Side-chain replacements in a minibinder against a MIP18 family-like protein

The target is a MIP18 family-like domain-containing protein from Lactobacillaceae: MDQEKLVNDILTALGRVIDPELGIDILNLGLIYDVEVNEHTALVKMTLTTMGCPLSDILEANIKKEITQIEGIDDCQVKIVWYPVWTADKISEAGKRALGLVR

The starting design is a helical minibinder of 66 residues: SIEDYAEYRLSLIREAAKRSRRRARRLAKAGIRYILDYIDNADSSEEEDRAIIAYLDFRRQVARIL

Structure prediction before any mutation:
Amino acid sequence: MDQEKLVNDILTALGRVIDPELGIDILNLGLIYDVEVNEHTALVKMTLTTMGCPLSDILEANIKKEITQIEGIDDCQVKIVWYPVWTADKISEAGKRALGLVR
Amino acid sequence: SIEDYAEYRLSLIREAAKRSRRRARRLAKAGIRYILDYIDNADSSEEEDRAIIAYLDFRRQVARIL
Repeated sequence: MDQEKLVNDILTALGRVIDPELGIDILNLGLIYDVEVNEHTALVKMTLTTMGCPLSDILEANIKKEITQIEGIDDCQVKIVWYPVWTADKISEAGKRALGLVR
Repeated sequence: SIEDYAEYRLSLIREAAKRSRRRARRLAKAGIRYILDYIDNADSSEEEDRAIIAYLDFRRQVARIL
């Protein structure tokens, strides 16, 4: 019933979802735009670094797998959105270091 | 363009990978270094963003080859 705890658990779970080509988690890559919980369903709004990314199905499956392991979550819906357009400034500082984009 | 450079570098990596994965990895590391230097010297935030996107695509393509 603690919605704030569930959202934090979801964010932790999303930190375990790795882009398999870049080797960095989707949180640090800046792909997650919104996370909500409605009763026992997680709602994840995310984007991709390029339109037509072939990894979308794999990332969605891995997101659902990680999030449905959370106690209190029975289902996960992932919505891919294209606005706002993803830009490189959405990459976290830790993500930039992992990618070699150090200032 | 940085995108043209990346595509040319990828063609070299693909050809080298047919004979030597070690040589292909060396070519990939050199390509990464060049593109990162290009990003460091970008003249605007728009050019920097475009170059970072090209870099990520380069990294993805290399992962598919090697």

The site combines an acidic loop carrying target Asp19 and Glu21 with the nonpolar side chains of target Leu22, Trp86, Ala88, Leu99 and Leu101. The starting binder lays its third helix across this surface. All structures and binding outcomes here are computational predictions, and none comes from an assay. Each step makes replacements in the best design so far, called the template.

1. In the binder's third helix, the replacements are Asp49 to Asn and Ala63 to Ser. Asp49 rests against target Thr87 and hydrogen bonds to the backbone of target Ala88, while Ala63 touches target Glu21. With this pair, the predicted affinity rises, and the variant becomes the template. Asn49 and Ser63 keep the same partners, so the contacts do not explain the gain. Removing a negative charge may suit a target that is acidic overall, but either replacement could be responsible.

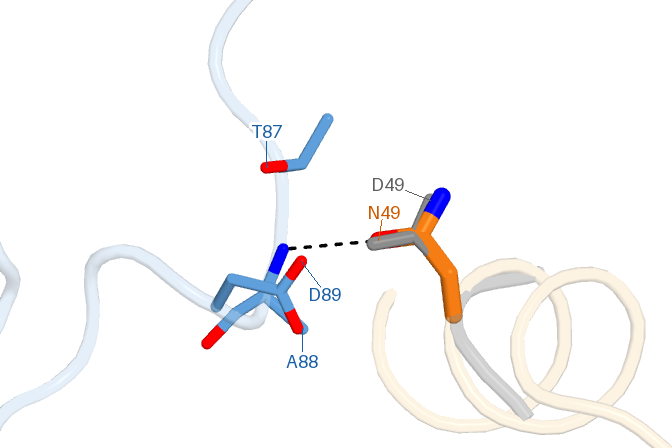
Binder Asp49 to Asn beside target Thr87, Ala88 and Asp89, with the old side chain gray, the new one orange and the target residues blue. The close-ups each come from a single predicted structure, whose polar contacts are dashed; a bond that most other predictions lack is treated as absent in the text.

2. The binder's second helix receives Leu36 to Phe and Ile39 to Ala. Leu36 grazes target Gly100 and Leu101, and Ile39 just reaches Leu101. The variant shows a large loss in predicted affinity. Phe36 lies against target Leu101, Val102 and Arg103, but Ala39 has no lasting contact, and binder Arg60 loses its hydrogen bond to target Thr49. The added bulk or the shortened side chain may shift how the binder sits, at the expense of contacts elsewhere.

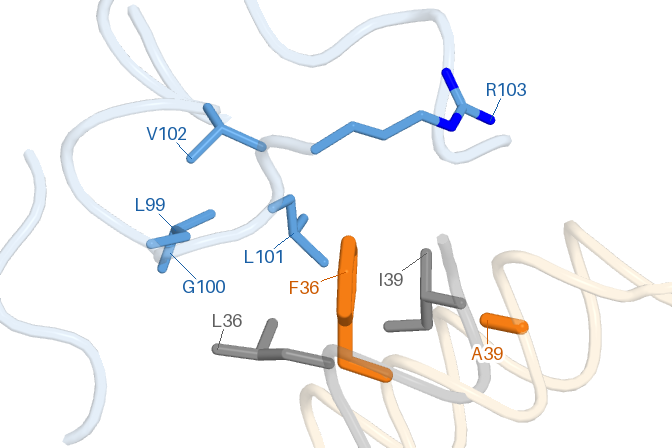
Binder Leu36 to Phe and Ile39 to Ala, with the target segment from Leu99 to Arg103.

3. A single replacement, Leu56 to Tyr, alters the middle of the binder's third helix, where leucine nestles among target Leu22, Trp86 and Leu99. The variant's affinity is estimated to be far lower than that of the template. No reliable bound arrangement emerges. The likely reason is that this nonpolar hollow fits leucine but cannot accommodate a long aromatic side chain with a polar tip.

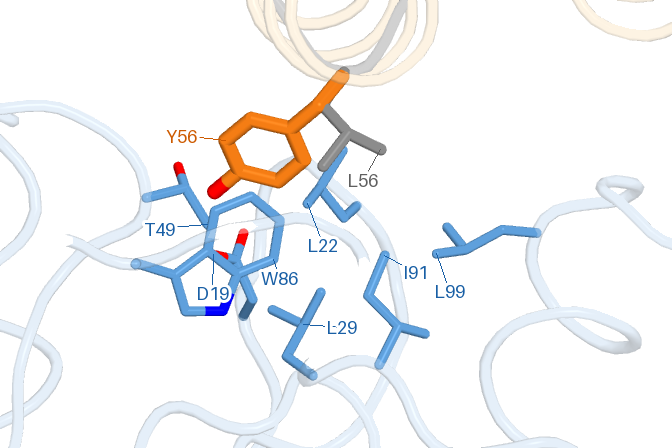
Binder Leu56 to Tyr, overlaid on the template's pose, among target residues including Leu22, Trp86, Ile91 and Leu99.

4. This step pairs binder Ile39 to Leu with Arg64 to Leu. Ile39 brushes target Leu101, and Arg64, near the end of the third helix, lies against target Glu21 and forms a salt bridge with it. The pair is predicted to be strongly destabilizing for binding. Leu39 keeps the light contact, and Leu64 still touches Glu21 but cannot pair with its charge. That loss is a plausible cause, though it is not isolated, and a new salt bridge from binder Asp37 to target Arg103 does not rescue the variant.

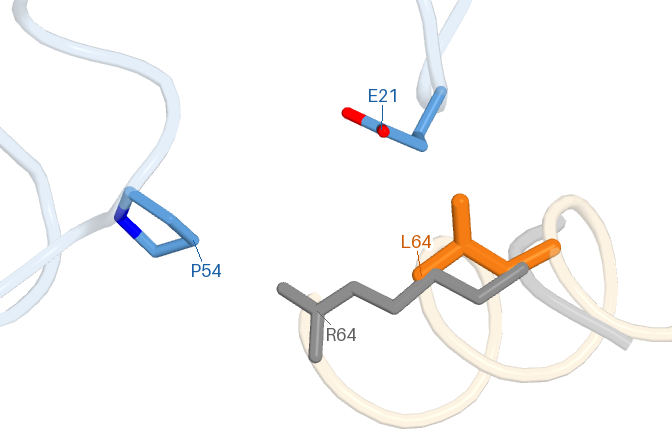
Binder Arg64 to Leu, with target Glu21 and Pro54.

5. The replacements are Tyr55 to Val and Arg59 to Leu, a turn apart on the binder's third helix. Tyr55 hydrogen bonds to the backbone of target Leu99 and leans on target Leu101, while Arg59 hydrogen bonds to the backbone of target Leu22. The computed binding verdict is highly unfavorable. The variant cannot be placed on the target with confidence. Neither new side chain can donate a hydrogen bond, which suggests that one or both links to the target backbone matter.

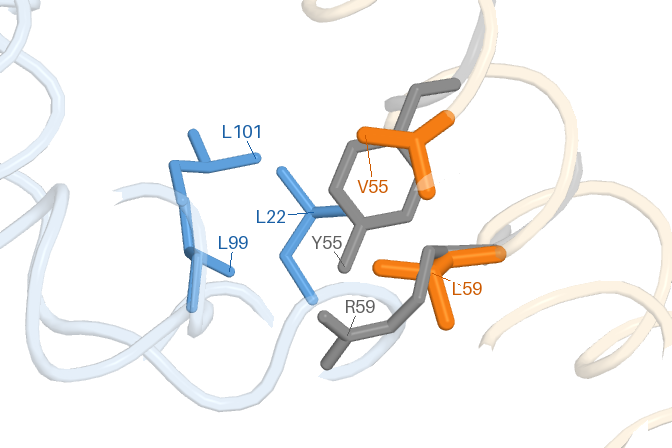
Binder Arg59 to Leu and Tyr55 to Val, with target Leu22, Leu99 and Leu101.

6. The same binder positions, linked in the template to the backbone of target Leu99 and Leu22, now take Tyr55 to Arg and Arg59 to Met. Predicted binding is sharply down against the template. Again the bound position is uncertain. Both new side chains are long, and arginine can donate hydrogen bonds, so reach alone seems insufficient. The interface may need the ring at 55, the charged tip at 59, or both.

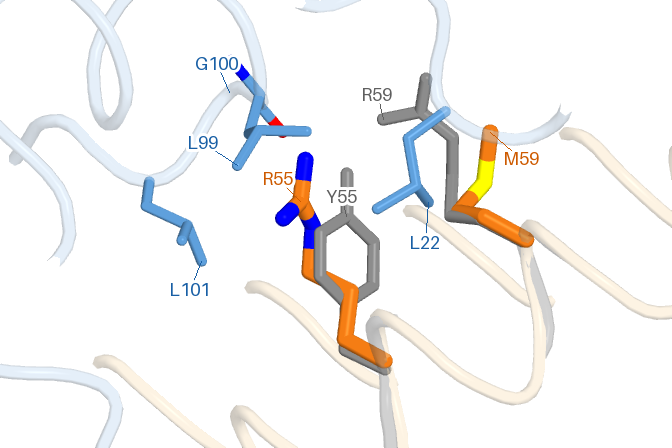
Binder Arg59 to Met and Tyr55 to Arg, overlaid on the template's pose, with target Leu22, Leu99, Gly100 and Leu101.

7. Binder Asn49 to Leu is combined with Leu56 to Tyr. Asn49 touches target Thr87 and bonds to the backbone of target Ala88, and Leu56 sits among target Leu22, Trp86 and Leu99. With these replacements, the modelled affinity falls steeply. There is no dependable complex to inspect. Tyr56 alone produces a large predicted loss in step 3, so this step says little about Leu49, although leucine lacks the hydrogen-bonding group of asparagine.

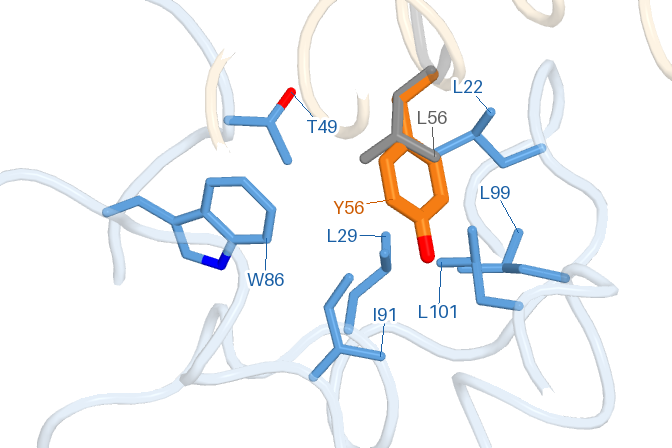
Binder Leu56 to Tyr, overlaid on the template's pose, near target residues including Leu22, Trp86, Leu99 and Leu101.

8. The binder's third helix takes Ile53 to Thr and Leu56 to Gln. Ile53 lightly touches target Thr50 and Trp86, next to the hollow that Leu56 fills. The calculation gives a large loss in affinity. The binder finds no convincing placement. Both replacements put polar groups on a nonpolar face, and burying such groups without partners is costly, which probably accounts for the result.

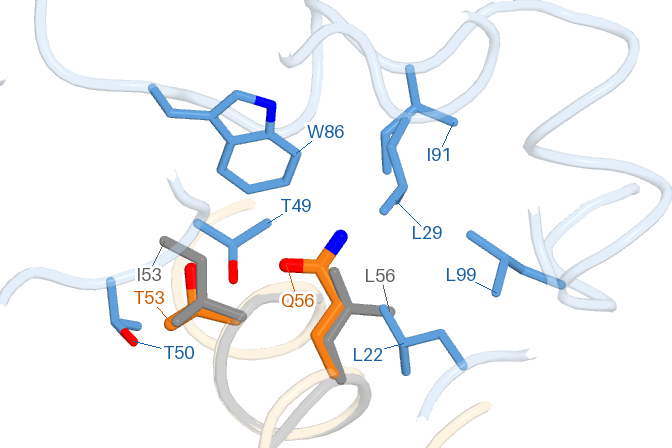
Binder Leu56 to Gln and Ile53 to Thr, overlaid on the template's pose, near target residues including Leu22, Thr50, Trp86 and Leu99.

9. Neighbors in the binder's second helix change together: Ile39 to Ala and Asp40 to Glu. Ile39 skims target Leu101, and Asp40 rests against target Arg103. The variant's affinity is estimated to be far below that of the template. Glu40 forms a salt bridge with Arg103, while Ala39 has no steady hold on the target. Steps 2 and 4 also replace Ile39 and fare poorly, hinting that it supports the binder's own helix packing, but none of these steps tests it alone.

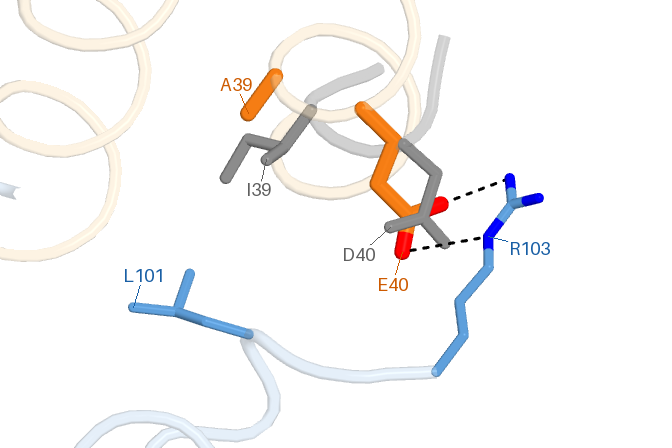
Binder Asp40 to Glu and Ile39 to Ala, with target Leu101 and Arg103.

10. The binder replacements are Leu56 to Ile and Ser63 to Arg. Leu56 contacts target Leu22, Trp86 and Leu99, and Ser63 contacts target Glu21. For this pair, the predicted binding verdict is unfavorable. Ile56 keeps Leu22 and Trp86 but loses Leu99, and Arg63 touches Glu21 without forming a salt bridge. Isoleucine branches closer to the backbone and may fill the hollow less completely. Its nonpolar character could explain why the loss is milder than in the variants with Tyr56 or Gln56, though Arg63 may also contribute.

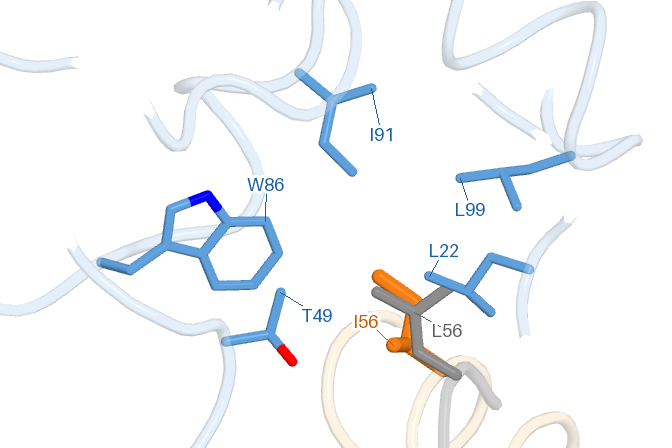
Binder Leu56 to Ile, with target Leu22, Thr49, Trp86, Ile91 and Leu99.

11. Arg60 to Trp is made alone in the binder's third helix. On the target, Arg60 forms salt bridges with Asp19 and Glu21, lies along Glu21 and Leu22, and hydrogen bonds to Thr49. The replacement is computed to be strongly destabilizing for binding. No trustworthy bound geometry results. Tryptophan is bulky and neutral, so it probably cannot stand in for a flexible, positive side chain against the acidic loop.

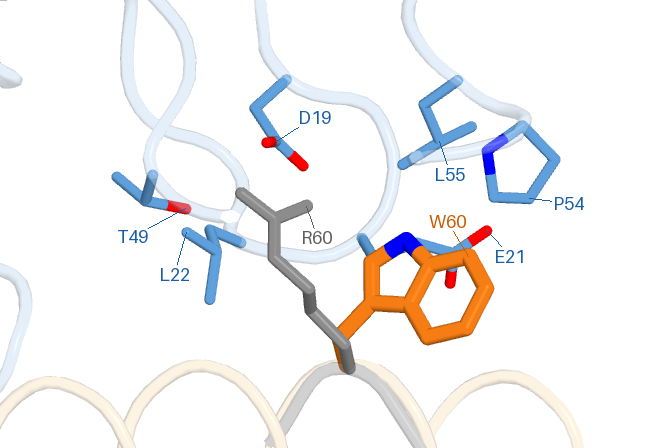
Binder Arg60 to Trp, with target Asp19, Glu21, Leu22, Thr49, Pro54 and Leu55.

12. This step makes Ile52 to Pro and Arg59 to Val in the binder's third helix. Ile52 sits against target Ala88 and Leu101, and Arg59 bonds to the backbone of target Leu22. Modelled binding drops far below that of the template. The variant's position on the target is unresolved. Proline tends to break helices, and valine cannot make arginine's hydrogen bond, so either could be the cause.

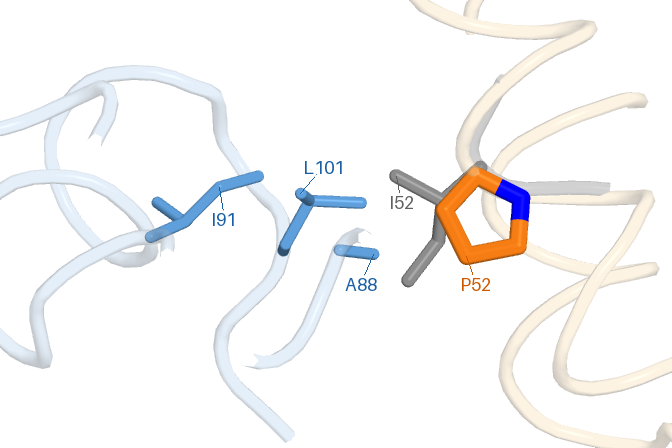
Binder Ile52 to Pro, overlaid on the template's pose, with target Ala88, Ile91 and Leu101.

13. Binder Asn49 to Tyr accompanies Tyr55 to Met. The old residues hydrogen bond to the target backbone at Ala88 and Leu99, and touch target Thr87 and Leu101, respectively. With both replaced, the predicted affinity falls a long way. The complex is too uncertain to assign new contacts. Methionine lacks tyrosine's ring and hydroxyl, and a ring at 49 may be too large for the space, but their effects cannot be separated.

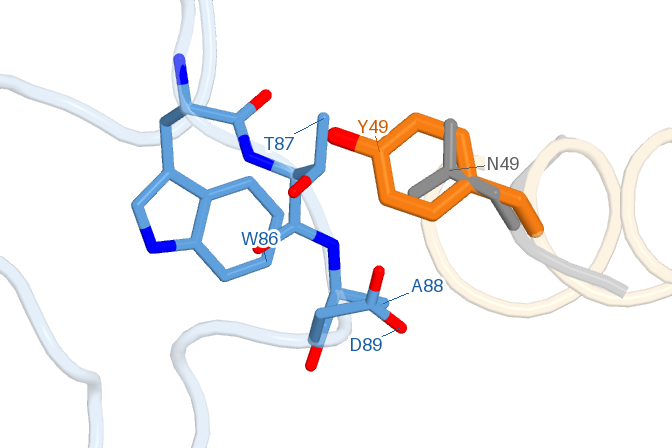
Binder Asn49 to Tyr, overlaid on the template's pose, with target Trp86, Thr87, Ala88 and Asp89.

14. The replacements are Arg33 to Glu in the binder's second helix and Val62 to Ile in its third. Neither old residue is in regular contact with the target. The variant shows a gain in predicted affinity and becomes the template, retaining Asn49 and Ser63. Glu33 just reaches target Arg103, while Ile62 stays out of the interface. The charge reversal may make the approach to Arg103 more favorable, or isoleucine may improve packing within the binder.

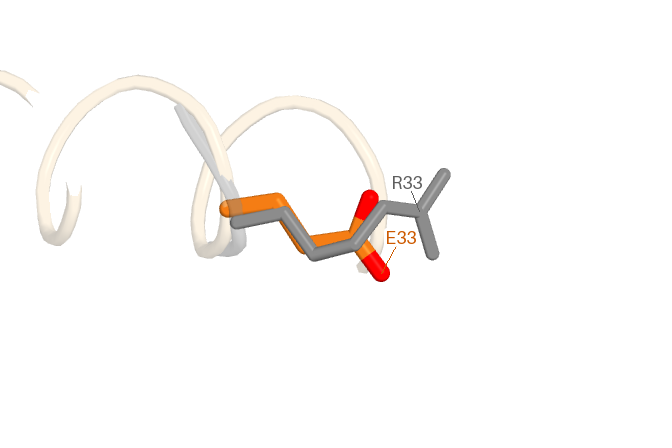
Binder Arg33 to Glu, with no target residue close enough to be drawn.

15. Arg19 to Glu changes the binder's first helix, where the arginine has no lasting contact with the target. The variant's affinity is estimated to be higher than that of the template, and Glu19 is carried forward. It makes no steady contact either, so the interface offers no direct explanation. One possibility is that a negative charge eases repulsion within this arginine-rich stretch of the binder and steadies the fold.

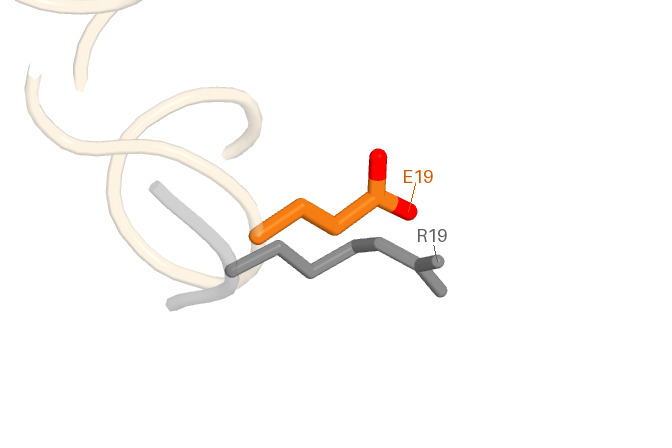
Binder Arg19 to Glu, with no target residue near enough to appear.

16. The binder's third helix takes Arg60 to Tyr and Arg64 to Tyr. Both arginines form salt bridges with target Glu21, and Arg60 also engages target Asp19, Leu22 and Thr49. The pair is predicted to destabilize binding greatly. Tyr60 hydrogen bonds to target Asp19 and lies against it and target Glu21, Leu22 and Leu55, while Tyr64 has no stable partner. Binder Leu56 now reaches target Thr49, binder Ser63 hydrogen bonds to target Glu21, and binder Arg59 trades its backbone hydrogen bond with target Leu22 for simple packing. These new contacts apparently cannot repay the lost salt bridges and hydrogen bonds.

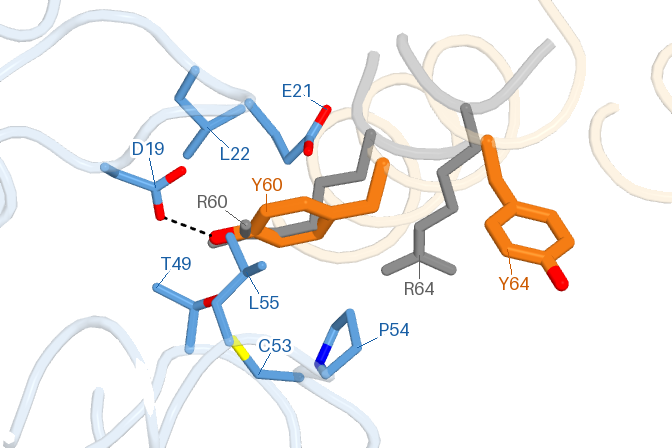
Binder Arg60 to Tyr and Arg64 to Tyr, near target residues including Asp19, Glu21, Leu22, Thr49 and Leu55.

The best design is the template from step 15. It carries Arg19 to Glu, Arg33 to Glu, Asp49 to Asn, Val62 to Ile and Ala63 to Ser. It is predicted to bind far better than the starting design, and its interface is modelled with confidence.

Final sequence: SIEDYAEYRLSLIREAAKESRRRARRLAKAGIEYILDYIDNADSSEEENRAIIAYLDFRRQISRIL

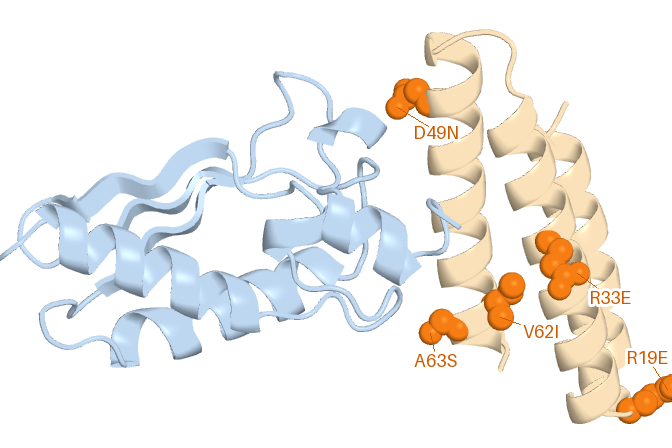
The whole final complex, with the target pale blue, the binder pale orange and the side chains that differ from the start as orange spheres.

Against this target, the predictions favor a helix that offers nonpolar packing beside positive charge. The clearest evidence, from single replacements, supports leucine at binder position 56, among target Leu22, Trp86 and Leu99, and arginine at 60, facing target Asp19, Glu21 and Thr49. Binder Ile52 and Ile53 extend the nonpolar face over target Ala88, Leu101 and Trp86. Paired replacements suggest keeping binder Asn49, Tyr55 and Arg59, which hydrogen bond to the target backbone, and Arg64, which pairs with target Glu21. At the edges, a small binder Ser63 sits well beside that glutamate, and binder Asp40 pairs with target Arg103.

The predictions disfavor variants with aromatic, polar or differently branched residues at binder position 56, neutral residues in place of the interface arginines, proline in the contact helix, or a replacement for Ile39, although most of these are tested only in pairs. The predicted gains come with conservative changes at the rim and charge reversals outside the main contact surface, all of which leave the central side chains in place.